# A helical minibinder against a Thermococcus DUF302 protein

The starting design was a 67-residue helical minibinder that laid its second and third helices across the strands and neighbouring helices of its target, a DUF302 domain-containing protein from Thermococcus.

Target sequence: MIEARLVFNGSFDEAEAKVKEALPQAGFAVVWEQDFTAVVKNKLGIDMPKYKTLGLCNAKIFYELWKRNEEIGMVAPCHLLLYEDRGKVHAKMAVPDEFWDEEVLAEPFNRVVELLKQIGFN

Starting design: MEYLSFDEVEQWFKDNGLADIVANNLKTYKDFKAKAKKSSGEERAAYLFYAQMTLDQLNFQRDLFLN

Backbone model:
């Protein structure tokens, strides 16, 4: 498992806004989001802490991955997890080892990690 | 479950009082379609690809609420 785990000391809304502003400037489209807090509240009536996933994609990177592994759609778009825990906002990404392609993914993965640090994650 | 077009899935969320939950994805789809309209070649293809991913996610989200 290749993973990144970073923490932001501001609000969830601030962290989310910074992430959404910064990723497109680094070449990553945010192609969707899934707000699990809202879904769980609606379906079950339960208030859970802020918990959201963002789908990240770059079309050229996706195509290079697909050429080397037709099953890449099982783990792409890459998921960036944002959630609150004990007053902090966590950002997490992971790629299973069987889908990790060092030649294609090392630079973009590190670029996202460095971007998160630049906007205030540690 | 059936796969809905954007106009159909947007209407479904509105009819079920769920549009606010997916409001950002509805906007994201429209933004990518607008960017595609102003683009050509590889850039246009990328924006259409991103819009399709948003629509796929909207259909997935609808399935979550049907259960």

At the centre, binder residues F32, Y50, M53 and T54 gathered around target V31, while binder N24, N25, Q57 and Q61 met the adjoining stretch of strand, W32 to Q34. On one flank, binder F49 rested against target A59 and F62. On the other, binder I21 and F65 met the target helix spanning A38 to K43.

All structures and binding effects described here were computed, not measured, and however reasonable they seem, they remain predictions. Each mutant was made from and compared with the current lead, initially the starting design.

## The central patch and its surroundings

The mutant combining L18F and A46L greatly underperformed in silico. In helix 2, F18 settled against target N42, which leucine had only grazed, while position 46 in helix 3 still just brushed target A59. Binder F32 lost its packing with target A29, and Y50 with target N58, so the added bulk may have shifted the central fit.

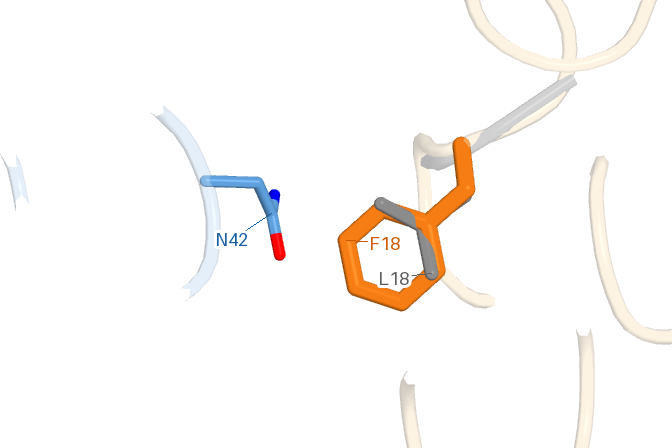
L18F is shown near target N42, with the old side chain gray, the new one orange and the target residue blue. Dashes in these pictures mark polar contacts in a single prediction; the text follows the consensus of the predictions, so the two can differ.

With F49M and Y50F together, predicted binding was reduced. Methionine preserved the contacts with target A59 and F62. Phenylalanine, lacking tyrosine's hydroxyl, lost the hydrogen bond to the target's A59 backbone and the packing against N58; binder F32 also left target A29. The missing hydroxyl was a plausible cause, though not an isolated one.

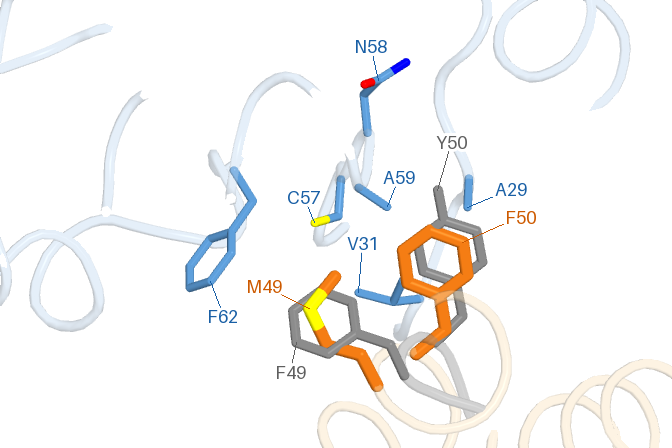
Y50F and F49M are shown with target A29, V31, C57, N58, A59 and F62.

The pair I21K and M53I was predicted to bind far worse, and no reliable binding arrangement emerged. Binder I21 had leaned on target A38 and N42, and M53 on target V31, C57 and P77. Either the new charge or isoleucine's branching near the backbone could have spoiled that packing.

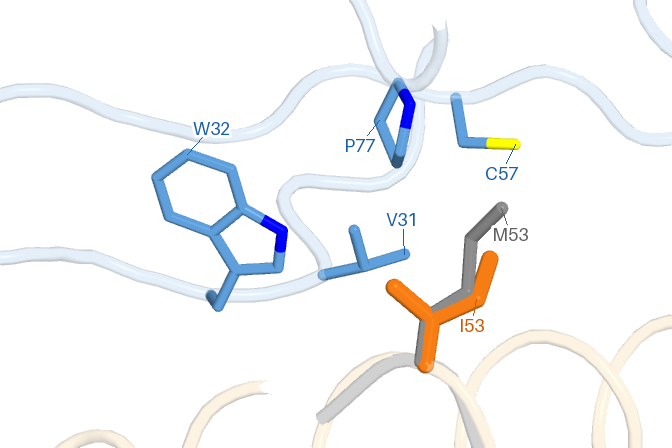
M53I is shown with target V31, W32, C57 and P77.

D7E left predicted binding essentially unchanged and was not kept. In helix 1, neither acidic side chain made lasting contact with the target.

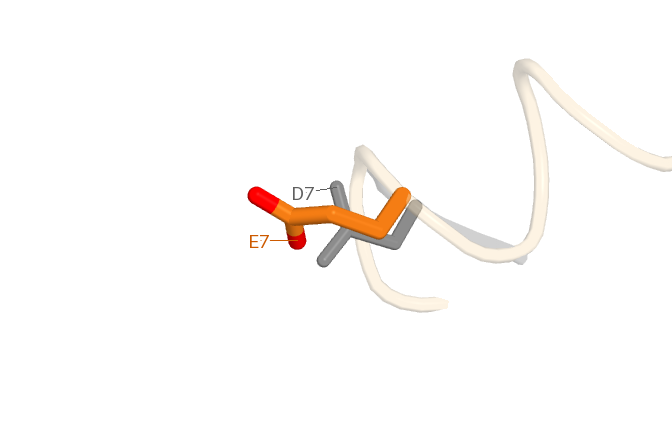
D7E is shown with no target residue near enough to draw.

F32K with F49Y was predicted to destabilize the complex severely, leaving the binder's placement uncertain. F32 had covered target A29 and V31, small nonpolar residues that offer little to a charged lysine. Tyrosine also added a hydroxyl to the ring that had met target A59 and F62, and the two effects could not be separated.

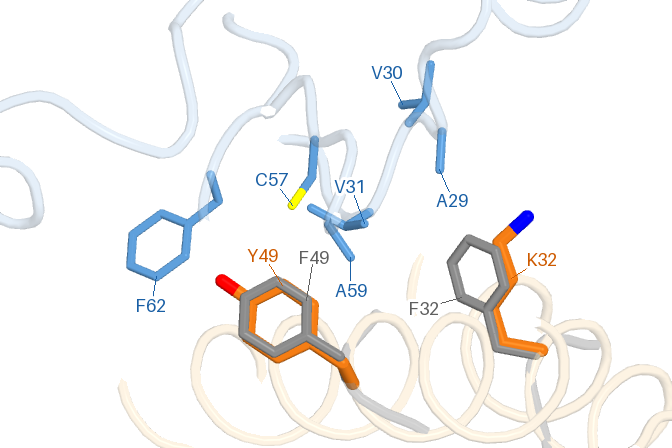
F49Y and F32K are shown with target A29, V31, A59 and F62 among their neighbours.

Predicted binding fell steeply for the mutant carrying Y50R and F65D, which could not be placed with confidence. Y50 had spanned target A29, V31 and C57 to A59, while F65 had lain against target V39, N42 and K43. Exchanging both rings for charged groups probably removed too much packing surface.

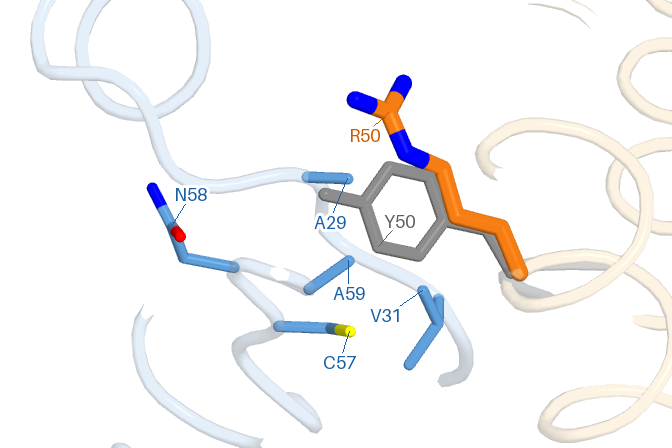
Y50R is shown with target A29, V31, C57, N58 and A59.

F49M combined with M53E outperformed the current lead in silico, and both edits were carried forward. M49 still met target A59 and F62. E53 retained packing against target V31 and P77 but gave up C57, and binder Q57 lost its hydrogen bond to target Q34. These contacts did not explain the gain, and neither edit could be credited alone.

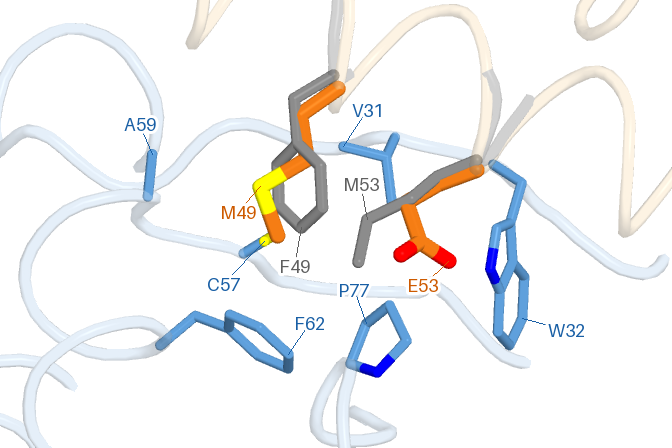
M53E and F49M are shown with target V31, W32, C57, A59, F62 and P77.

## The binder's outer surface

A23K made no appreciable difference to predicted binding and was set aside. Although it sat in helix 2 beside interface residues, position 23 had no steady target partner as either alanine or lysine.

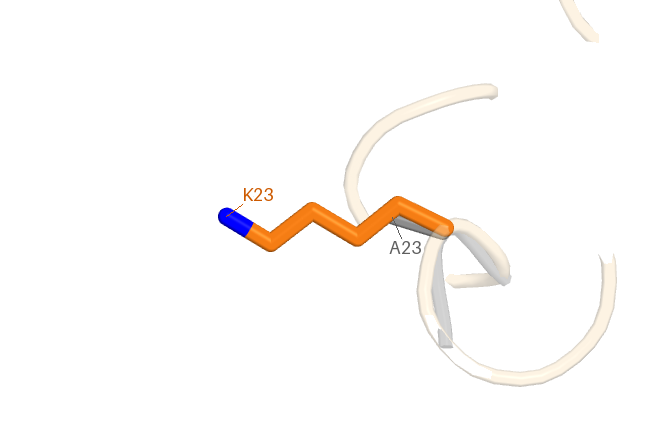
A23K is shown without target residues, none being close enough.

D7E, made again on the current lead, performed about equally in silico and was not retained. Position 7 stayed out of the interface. Binder M49 picked up a contact with target C57, without evident benefit.

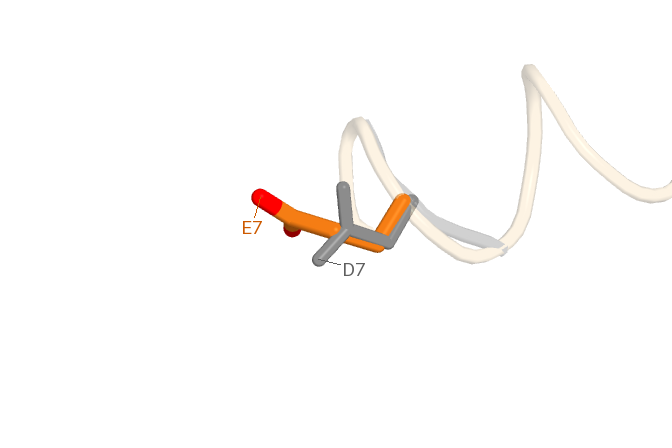
D7E is shown with no target residue in drawing range.

## Along the target strand

The mutant with N24H and L64D was predicted to bind worse. Histidine stayed against target E33 but lost the hydrogen bond that asparagine had made to it. Where L64 had only skimmed target Q34 and K43, D64 formed a backbone hydrogen bond to K43. The loss at E33 may have outweighed that gain, although the new charge could also have contributed.

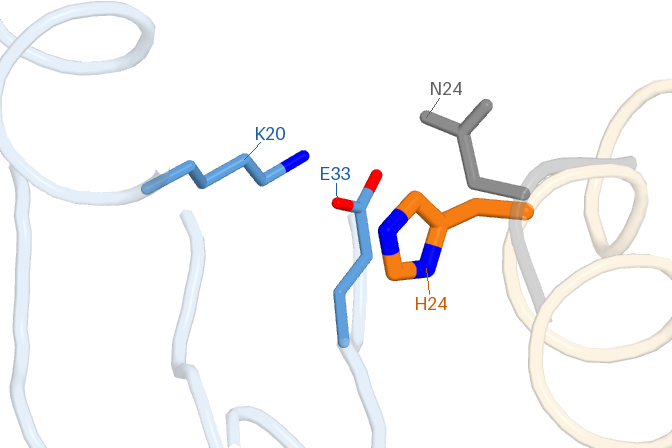
N24H is shown with target K20 and E33.

N25F alone sharply reduced predicted binding, and the modelled complex became unreliable. Asparagine had nestled against target W32 and E33 and hydrogen-bonded to the E33 backbone. A phenyl ring is larger and cannot make that bond, suggesting that this site suited a compact polar group.

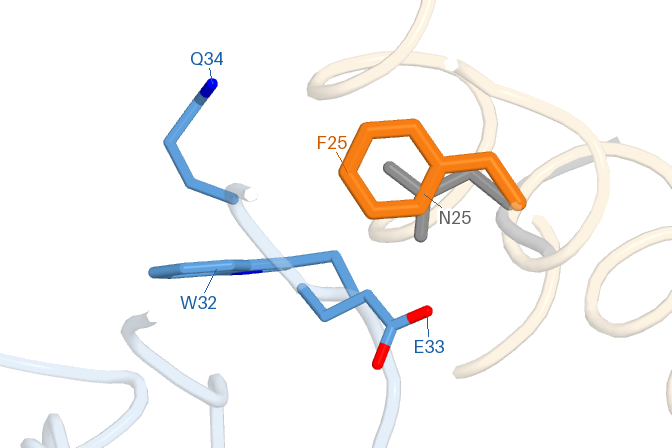
N25F is shown with target W32, E33 and Q34.

E53Y underperformed the current lead in silico. Tyrosine kept the contacts with target V31 and P77 and added C57, and binder Q57 regained its hydrogen bond to target Q34. However, binder Y50 lost its packing against target N58. The large ring may have made its own contacts at the expense of its neighbour's fit.

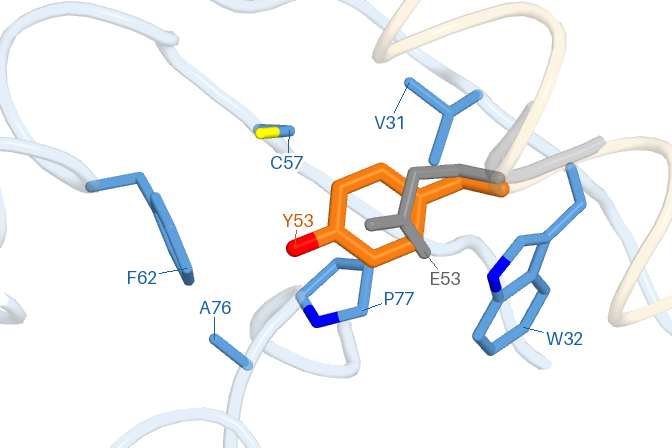
E53Y is shown with target V31, W32, C57, F62, A76 and P77.

Together, A46E and T54S were predicted to destabilize the complex greatly. T54 had hydrogen-bonded to the backbone of target V31, whereas serine, despite retaining a hydroxyl, scarcely reached that residue. Binder E46 and T28 gained packing against target A59 and V31, respectively, but Y50 again lost target N58. Threonine's methyl group may have helped orient its hydroxyl, though A46E could share the blame.

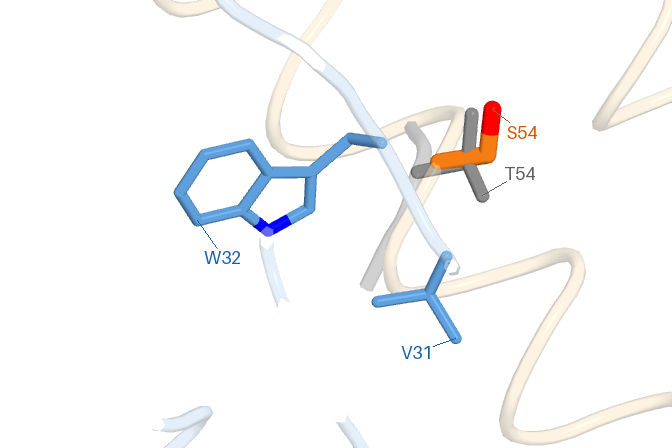
T54S is shown with target V31 and W32.

The Y50H and Q61L mutant was predicted to bind much worse, with no dependable position on the target. Histidine is shorter than tyrosine and probably could not reproduce its broad packing or its bond to the target's A59 backbone. Leucine, meanwhile, lacked the amide with which Q61 had bonded to target Q34.

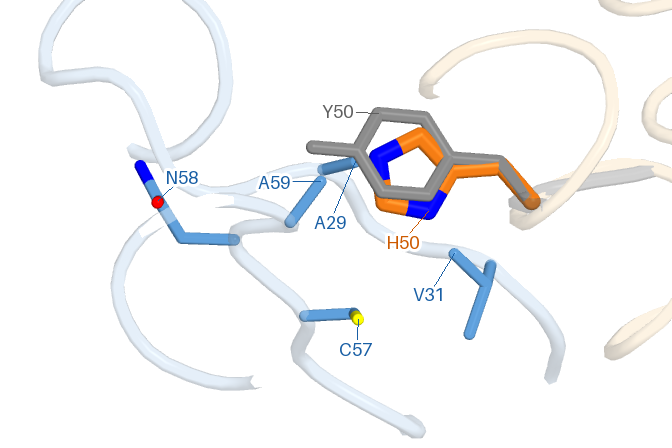
Y50H is shown laid onto the earlier design's pose, with target A29, V31, C57, N58 and A59.

Q57M improved predicted binding and became part of the current lead. In helix 3, glutamine had by then rested only on target W32, whereas methionine lay against both W32 and Q34. Binder Q61 lost its packing and hydrogen bond with target Q34, so flexible nonpolar coverage here appeared to be worth more than that polar contact.

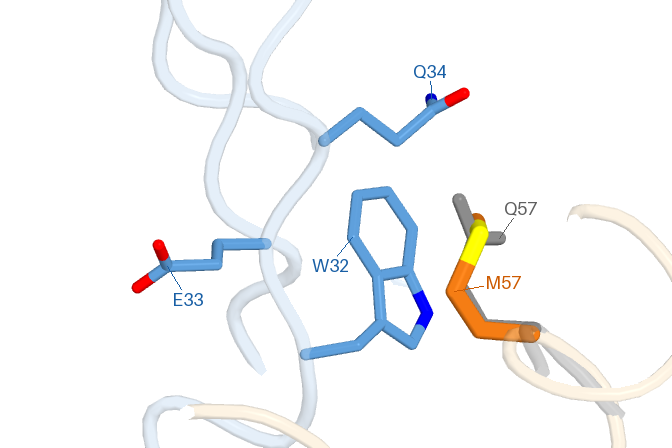
Q57M is shown with target W32, E33 and Q34.

## Around the ends of helix 3

Predicted binding was about the same after N67L, which was not adopted. Both residues, at the binder's C terminus, only grazed target K43. A backbone hydrogen bond to K43 passed from binder L64 to F65, apparently an even exchange.

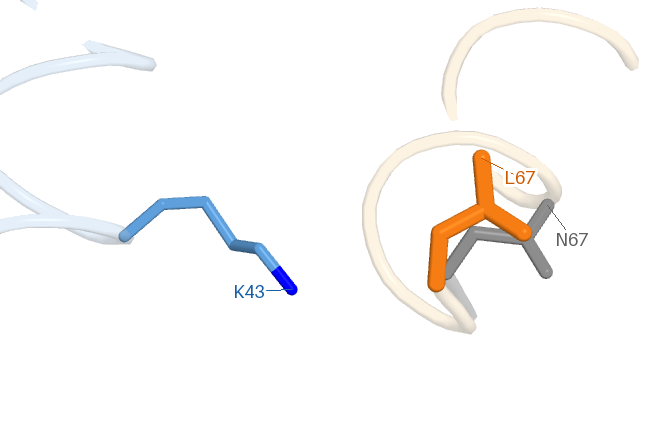
N67L is shown with target K43.

L64Q was predicted to stabilize the complex and was carried forward. Leucine and glutamine both made a backbone hydrogen bond to target K43, so the contacts left the gain unexplained. A neutral polar side chain may simply have suited this edge of the interface.

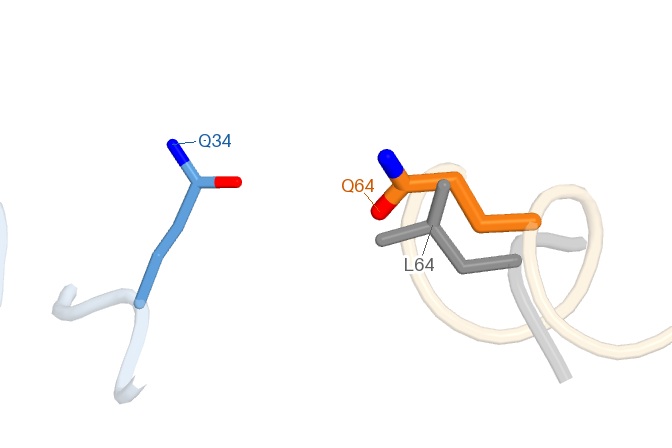
L64Q is shown with target Q34.

The E42D mutant roughly matched the current lead in silico and did not replace it. Near the start of helix 3, the edit shortened an acidic side chain that had no persistent target contact before or after.

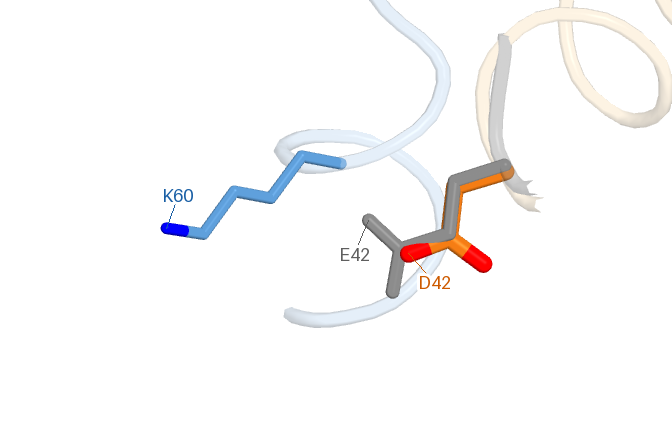
E42D is shown with target K60.

## The interface as a whole

The best design carried F49M, M53E, Q57M and L64Q, all in helix 3. It was predicted to bind far better than the starting design, with a confidently modelled interface.

Final design: MEYLSFDEVEQWFKDNGLADIVANNLKTYKDFKAKAKKSSGEERAAYLMYAQETLDMLNFQRDQFLN

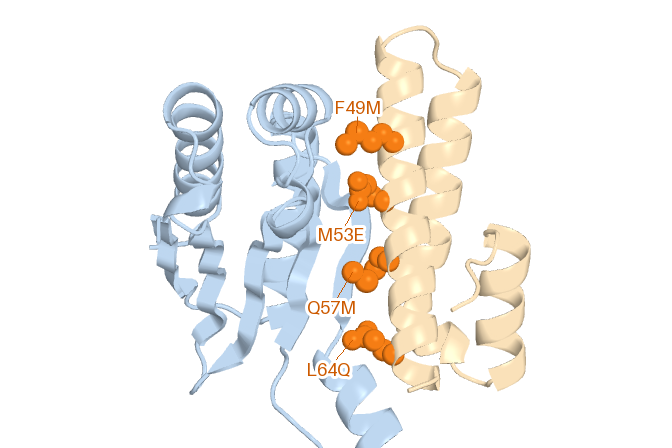
The final complex is shown with the target pale blue, the binder pale orange and the side chains that differ from the start as orange spheres.

The predictions favored an aromatic centre, with binder F32 over target A29 to V31 and binder Y50 reaching across to bond with the target's A59 backbone. They also favored compact polar residues along the strand: binder N25 and T54 bonding to the backbones of target E33 and V31, and binder N24 bonding to E33. Nonpolar binder I21 and F65 covered the flanking target helix. Of these positions, only 25 was edited alone, so the other preferences were less certain.

Elsewhere in binder helix 3, the predictions favored methionine at 49 paired with glutamate at 53, methionine at 57 against target W32 and Q34, and glutamine at 64. Edits at binder positions 7, 23, 42 and 67 made little difference. The predictions argued against aromatic rings at 25 or 53 and, more tentatively, against charges at 21, 32, 50 or 65, added bulk at 18 and 46, and edits that loosened Y50 or sacrificed hydrogen bonds to the target's backbone.